# Fitting a minibinder to an HNH endonuclease motif protein

The starting design is a helical minibinder of 70 residues, set against an HNH endonuclease signature motif containing protein from Enterobacteriaceae.

Target sequence: MQARIGQGNFRAECLRLYPAGPVTGITFQPLLRASHIKPWSACQTAKERLDPHNGLMLAAHIDTLFDSGWISFANEGDILISNHLDFVTCDKLNLPERIIALPKSSYNYLQWHREYIFKG

Starting design: MRRYRFSPEEEALLREIGFIAIRSGSREELERRLDPEQRRKLRAIFGKFSKTEIYFYLRRAAREEARRRR

Computed backbone of the complex, before any changes:
């Protein structure tokens, strides 16, 4: 499978930051997506779009939760779970209470995600 | 961890209901399983704490109860 120029660089750089998916611990890279924290469409510059600190390596189901705002993260890595996600689903997902401490270069993107994407 | 912020009374309720809570498909279903005093206490807790804080306490309480029942 050939990666599009630009996407391959972003993914490769995100994998250097996150050799294991920080939520699930998955190291099998085909199961991980390089997910934008501040969405690609919301970025105002190519620098933001290509910045690996604007990315997380997420398993597909975690990517869905994060991209749609069912979960987000505090800067220190504490998971934030939306009030709209029921307890049974939370328990079946077995989400961690905290992931690794996230790099300071990601903090502004994470703040944007918490403010504009996270459902609260 | 932020769970030390619950009062002893709040923790007691969350421990009491945790096993039921994680087996309920909605907050409405959970509340139907609770008596009126438990509902009042739970609603007060939701007024003070995030879903995240409440969920992780409930999960721990439920897992401890499941271990005791084995």
């Amino acid at each position: 499978m050939q990666a599009r120029i630009g996407q391959g660089n972003f993914r490769a750089e995100c994998l250097r930051l996150y050799p294991a998916g920080p939520v699930t611990g998955i190291t099998f890279q085909p199961l991980l997506r390089a997910s934008h924290i501040k969405p690609w469409s919301a970025c105002q510059t190519a620098k933001e779009r290509l910045d690996p600190h604007n990315g997380l390596m997420l398993a597909a189901h975690i990517d869905t939760l994060f991209d749609s705002g069912w979960i987000s993260f505090a800067n220190e890595g504490d998971i934030l779970i939306s009030n709209h996600l029921d307890f049974v689903t939370c328990d079946k997902l077995n989400l961690p209470e905290r992931i690794i401490a996230l790099p300071k270069s990601s903090y502004n993107y994470l703040q944007w995600h918490r403010e504009y994407i996270f459902k609260g | 961890m932020r769970r030390y912020r619950f009062s002893p009374e709040e923790e007691a309720l969350l421990r009491e209901i945790g096993f039921i809570a994680i087996r309920s498909g909605s907050r409405e279903e959970l509340e139907r399983r609770l008596d009126p005093e438990q509902r009042r206490k739970l609603r007060a807790i939701f007024g003070k704490f995030s879903k995240t804080e409440i969920y992780f306490y409930l999960r721990r309480a439920a897992r401890e109860e499941a271990r005791r029942r084995r």

The binder's fourth helix lies along the target's stretch from Ile79 to Glu97. Binder Lys51 and Thr52 hydrogen bond to the target backbone, Tyr55 rests against a short target helix bearing Phe87, Cys90 and Asp91, and Phe56 covers a neighbouring strand and loop. Binder Phe46 and Leu58 also touch target Phe87, while binder Arg59 and Arg63 reach target Asn94.

All structures and binding outcomes here are computed predictions, not measurements. Every mutation is in the binder, and each mutant is built on and compared with the template, the best design so far.

## Along the target's short helix

What happens with Met1 to Arg and Tyr55 to Leu?

Result: A predicted loss, so the template stays. Met1 only grazes the target, whereas Tyr55 contacts target Ile81 and Phe87 and hydrogen bonds to the backbone of Cys90 and Asp91. Leucine lacks both ring and hydroxyl, a plausible cause, but the mutant cannot be placed reliably and neither mutation is tested alone.

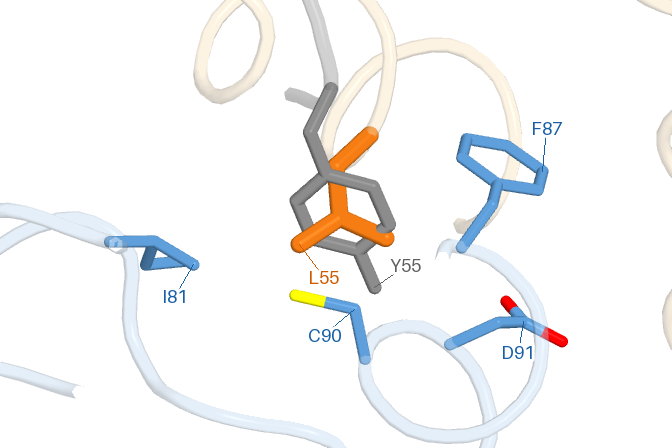
Tyr55 to Leu, with the old side chain in gray, the new one in orange and target Ile81, Phe87, Cys90 and Asp91 in blue. The close-ups each come from a single predicted structure, whose polar contacts are dashed; the text counts only contacts that most of the models share.

How does the design respond to Ile22 to Glu with Leu58 to Phe?

Result: The pair brings a predicted loss and is dropped. In the template, Ile22 lies against target Asp91 and Leu58 against target Phe87. Glutamate might repel the aspartate, or the larger ring might crowd Phe87; with no dependable model of the complex, both remain guesses.

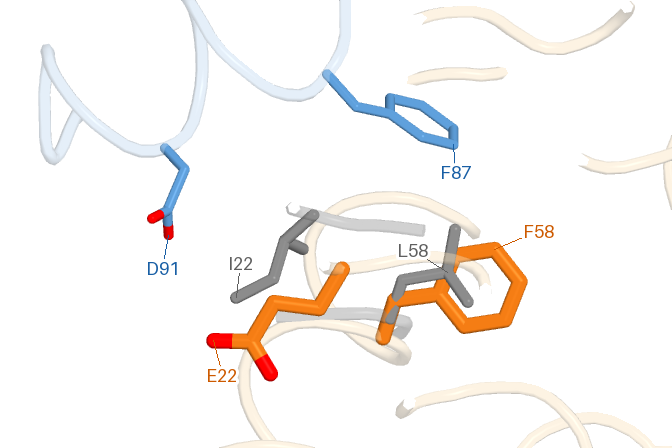
Ile22 to Glu and Leu58 to Phe, with target Phe87 and Asp91.

What does Ala21 to Leu do in the first helix?

Result: A predicted gain, and Leu21 joins the template. Alanine hardly reaches target Phe87, but leucine rests against it, and binder Ile54 now meets it too. Fuller burial of this hydrophobic ring probably outweighs the contacts that binder Thr52 and Tyr55 give up.

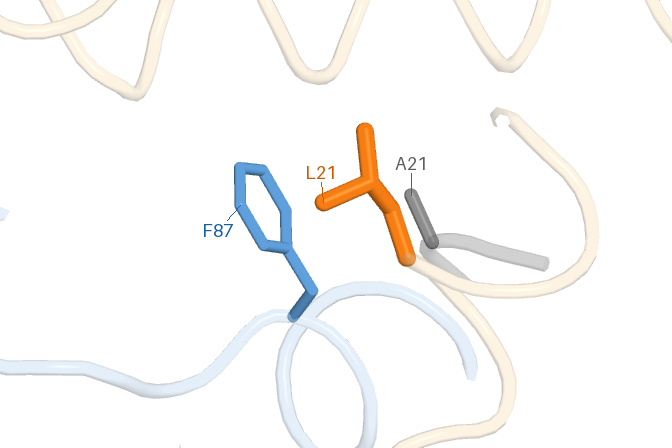
Ala21 to Leu beside target Phe87.

## The patch between target Ile79 and Glu97

What follows from Tyr4 to Arg together with Phe56 to Asp?

Result: The predicted loss is large, and neither is kept. The template's Tyr4 hydrogen bonds to target Glu97, while Phe56 covers target Ile79, Ile81, Leu95, Pro96 and Glu97. The mutant has no reliable placement. A small, charged aspartate seems ill suited to a mostly hydrophobic patch with an acidic edge.

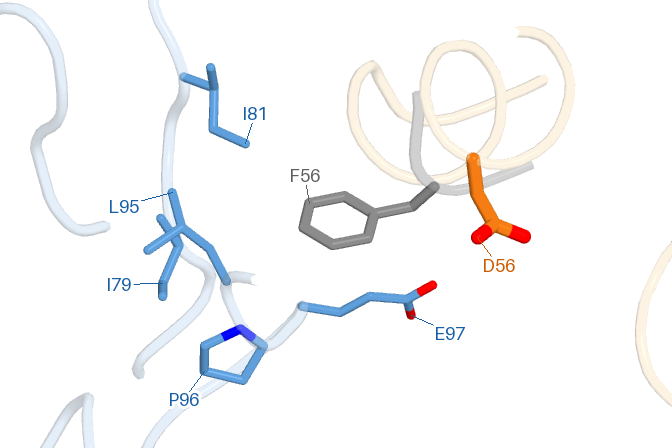
Phe56 to Asp among target Ile79, Ile81, Leu95, Pro96 and Glu97.

And Tyr4 to Asp on its own?

Result: Essentially no predicted change, and the template keeps Tyr4. This loop position loses its hydrogen bond to target Glu97 and finds no lasting replacement. The bond therefore looks dispensable, which points toward position 56 as the previous mutant's main trouble.

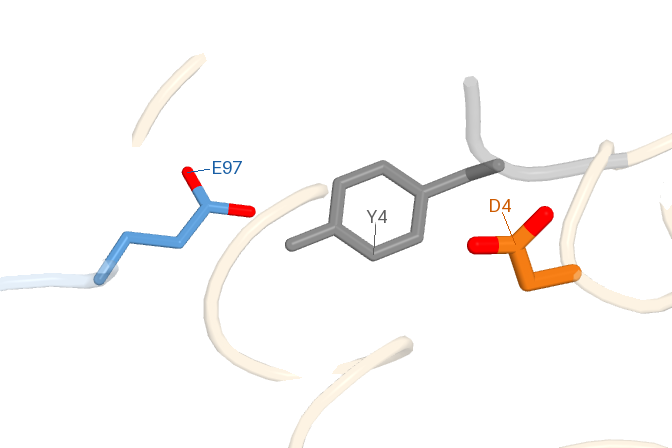
Tyr4 to Asp near target Glu97.

How do Phe56 to Lys and Arg59 to Asn fare?

Result: They are set aside after a large predicted loss. Lysine puts a charge where the ring covers the hydrophobic patch, and asparagine may be too short for Arg59's hydrogen bonds to target Asn94 and the Leu95 backbone. Either could contribute, and the new contacts are uncertain.

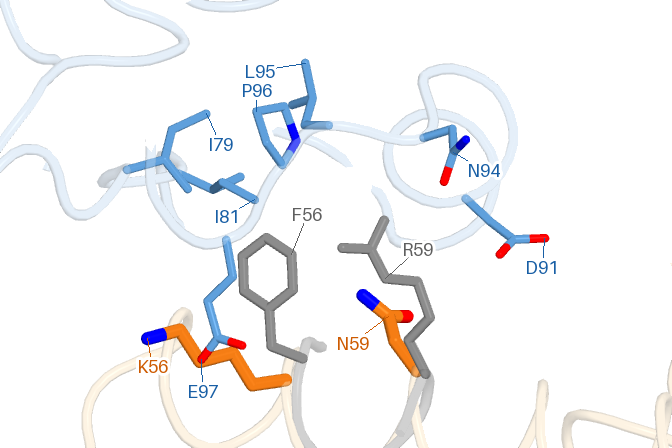
Phe56 to Lys and Arg59 to Asn, laid onto the template's pose, with target residues including Ile79, Ile81, Asn94 and Leu95.

What comes of Thr52 to Ile with Tyr55 to Arg?

Result: A large predicted loss leaves the template as it is. There, Thr52 hydrogen bonds to the backbone of target Ile81, and Tyr55 to that of Cys90 while touching Phe87 and Asp91. Removing both hydroxyls and the ring may explain why the mutant finds no convincing position.

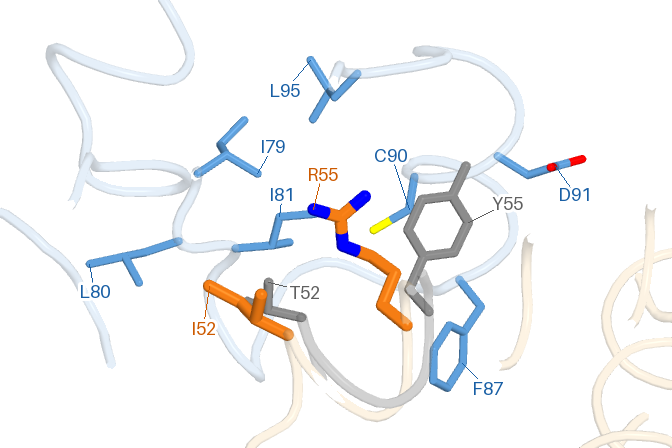
Tyr55 to Arg and Thr52 to Ile, laid onto the template's pose, with target residues including Ile81, Phe87, Cys90 and Asp91.

## The target's loops and their neighbours

What is the effect of Arg27 to Gln and Arg59 to Lys?

Result: Together they give a predicted gain and enter the template. Arg27, in the second helix, has no stable partner, but Gln27 touches target Asp86 and hydrogen bonds to the backbone of Phe87 and Val88. Binder Leu21 gains contact with Val88, and binder Leu30 with both Phe87 and Val88. Lys59 preserves the bonds to target Asn94 and Leu95, so Gln27 is the likelier contributor, though it is not tested alone.

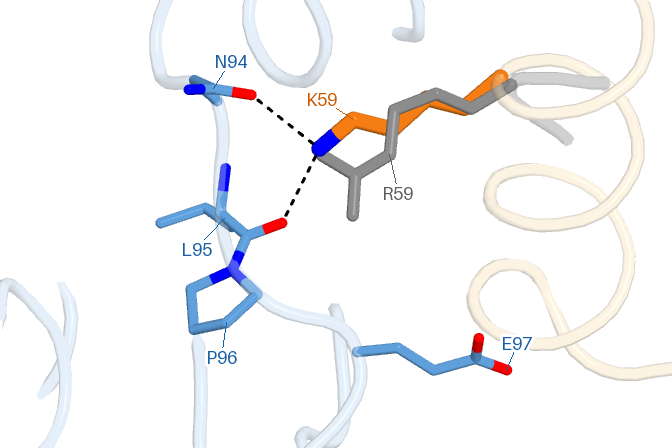
Arg59 to Lys beside target Asn94, Leu95, Pro96 and Glu97.

Where do Leu42 to Val and Lys51 to Ile lead?

Result: To a predicted loss, so neither is retained. Position 42 loses its faint touch on target Phe87. Ile51 still meets target Asn83 and Phe87, but gives up Ile81, Ser82 and lysine's side-chain hydrogen bonds to the Asn83 and Leu85 backbone. Binder Leu21 and Gln27 also shed contacts, while Ile22 gains one with target Asp91.

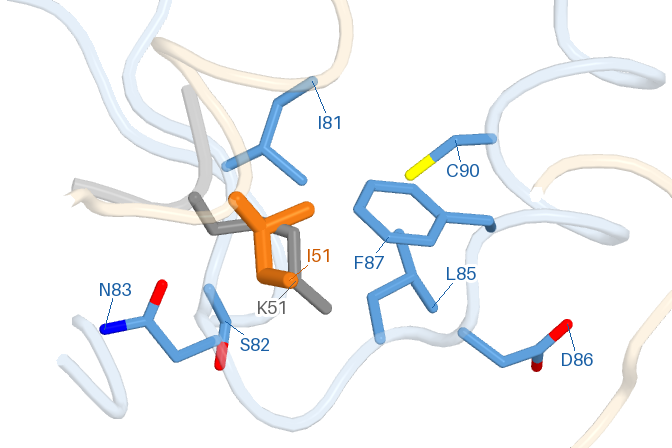
Lys51 to Ile with target residues including Ile81, Asn83, Leu85 and Phe87.

What about Gln27 to Phe combined with Phe46 to Val?

Result: This mutant shows a large predicted loss and is discarded. Neither new side chain holds on to the target, so Gln27's bonds to the target backbone and Phe46's contact with target Phe87 disappear. Binder Leu30 leaves target Phe87 and Val88, and Leu21 leaves Val88, suggesting that this side of the interface loosens.

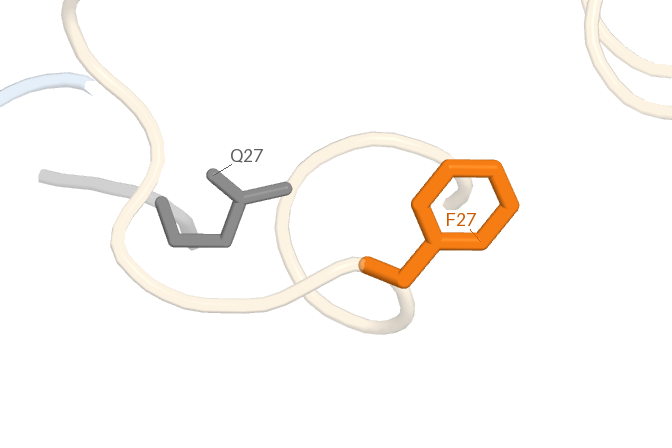
Gln27 to Phe, with the old binder laid onto the new pose and no target residue near enough to draw.

How does the template take Tyr4 to Met and Ser50 to Thr?

Result: The prediction is about level, and the template stands. These loop positions only brush target Glu97 and Asn83, respectively, and their replacements make no persistent contact. Apparently little depends on such light touches.

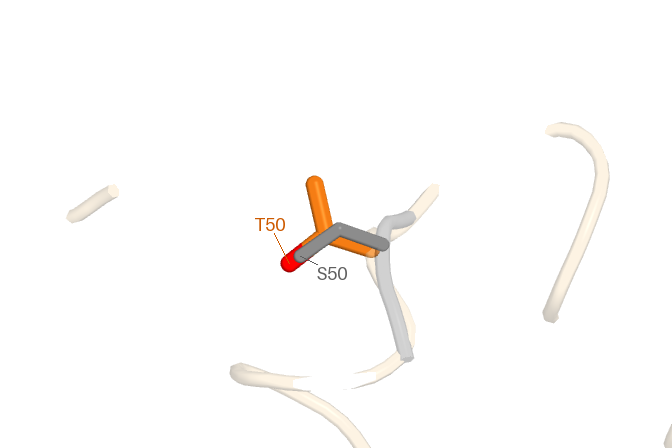
Ser50 to Thr, with no target residue close enough to show.

What happens when Ser50 to Leu accompanies Phe56 to Ile?

Result: A large predicted loss rules the pair out. Ser50 is peripheral, whereas Phe56 spans the target patch from Ile79 to Glu97. Isoleucine is hydrophobic but shorter and branched, so the patch may need a ring's breadth. This remains an inference from a double mutant with no trustworthy placement.

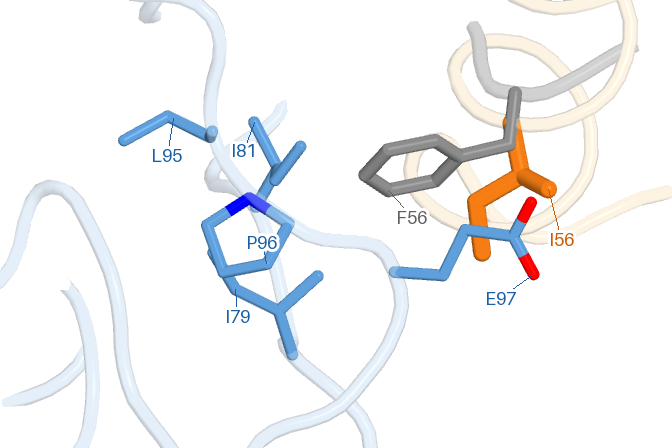
Phe56 to Ile among target Ile79, Ile81, Leu95, Pro96 and Glu97.

How do Leu42 to Ile and Lys51 to Met compare with the template?

Result: The predicted outcome is about the same, and neither is adopted. Ile42 makes no lasting contact. Met51 lacks lysine's side-chain hydrogen bonds but lies against target Ile81, Asp86 and Phe87, which may compensate. Binder Leu21 and Gln27 lose the same contacts as in the Ile51 mutant, so those losses alone do not explain that earlier result.

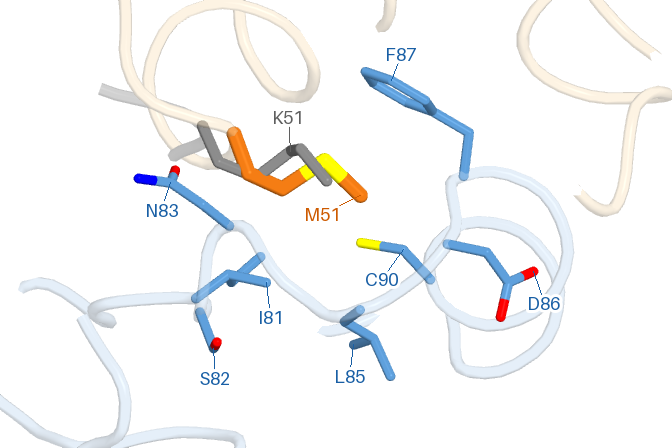
Lys51 to Met with target residues including Ile81, Asn83, Asp86 and Phe87.

## Around target Phe87

What does Leu58 to Met do?

Result: It yields a predicted gain and is carried forward. Both side chains rest on target Phe87, and the only other difference is a lost backbone hydrogen bond between binder Lys51 and target Asn83. The contacts do not explain the gain, though flexible methionine may fit the ring more closely.

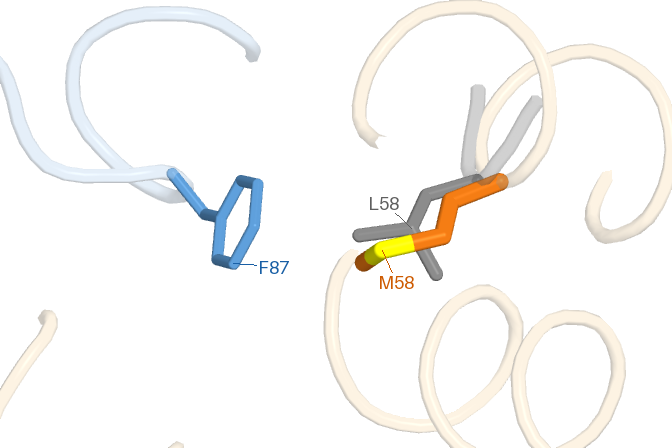
Leu58 to Met beside target Phe87.

What follows from Phe46 to Gln with Lys51 to Phe?

Result: A predicted gain makes this the new template. Gln46 only skims target Phe87, but Phe51 spreads across target Ile81, Asn83, Leu85, Asp86, Phe87 and Cys90. Broad packing plausibly more than replaces lysine's hydrogen bonds, consistent with methionine breaking even and branched isoleucine falling short. Each of these comes with a second mutation, however, so the credit is uncertain.

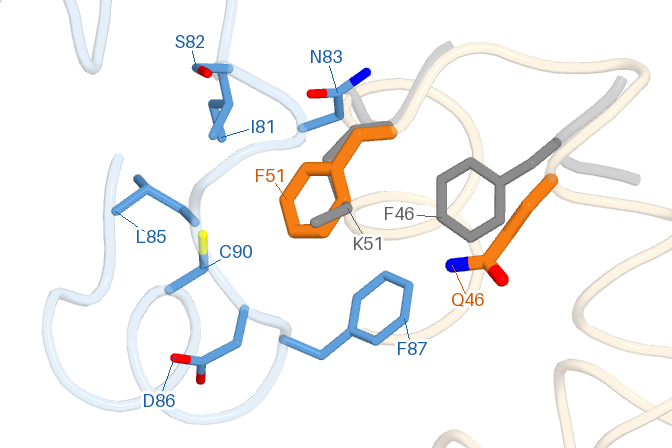
Lys51 to Phe and Phe46 to Gln, with target residues including Ile81, Asn83, Leu85, Phe87 and Cys90.

How does Tyr55 to Lys fare?

Result: The predicted loss is large, and Tyr55 stays. Lysine forms a salt bridge with target Asp91 and still touches Cys90, but loses Ile81, Phe87 and the hydrogen bonds to the target backbone. Binder Leu30 and Phe51 lose contacts too, although Leu42 gains one. The charge pair appears a poor substitute for tyrosine's ring and hydroxyl.

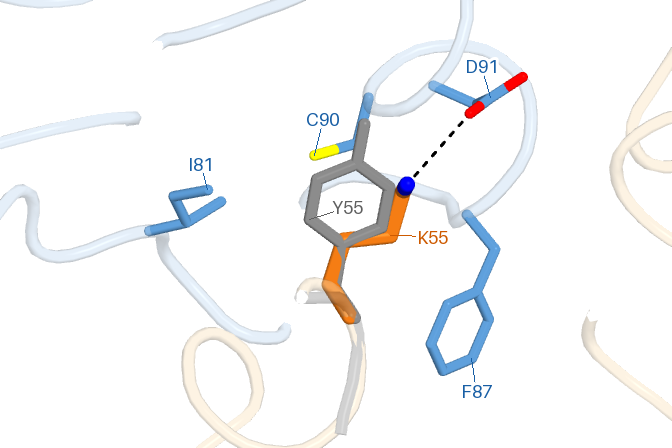
Tyr55 to Lys with target Ile81, Phe87, Cys90 and Asp91.

What is the effect of Ile54 to Arg?

Result: A predicted loss, so the template keeps Ile54. Isoleucine sits against target Phe87, whereas arginine scarcely touches it. A long, charged side chain probably turns toward water and leaves the ring less covered.

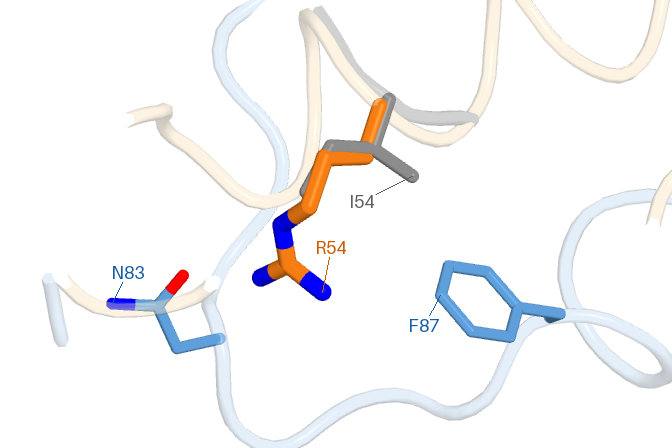
Ile54 to Arg near target Asn83 and Phe87.

## The whole interface

The best design carries Ala21 to Leu, Arg27 to Gln, Phe46 to Gln, Lys51 to Phe, Leu58 to Met and Arg59 to Lys. It shows a large predicted gain over the start, with a confidently modelled interface.

Final design: MRRYRFSPEEEALLREIGFILIRSGSQEELERRLDPEQRRKLRAIQGKFSFTEIYFYMKRAAREEARRRR

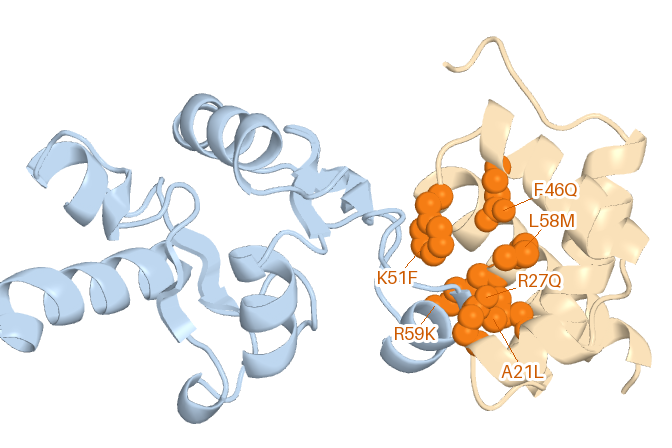
The final complex, with the target in pale blue, the binder in pale orange and side chains that differ from the start as orange spheres.

The predictions favor a binder that surrounds target Phe87 with hydrophobic side chains, here Leu21, Leu30, Phe51, Ile54 and Met58. They also favor aromatic rings along the fourth helix: Phe51 against the target's Asn83 loop, Tyr55 against its short helix, and Phe56 over its Ile79, Ile81 and Leu95 patch.

The favored polar contacts go largely to the target backbone, from the amide of binder Gln27 and from Thr52 and Tyr55. At the edge, binder Arg60 pairs with target Glu97 in the final model, position 59 accepts arginine or lysine, and position 4 tolerates quite different side chains.

The predictions argue against charged side chains at binder positions 54 and 55, even where a salt bridge forms. With less certainty, because the evidence comes from paired mutations, they also argue against charge at 56, smaller aliphatic residues at 55 or 56, isoleucine at 51, and a ring in place of Gln27.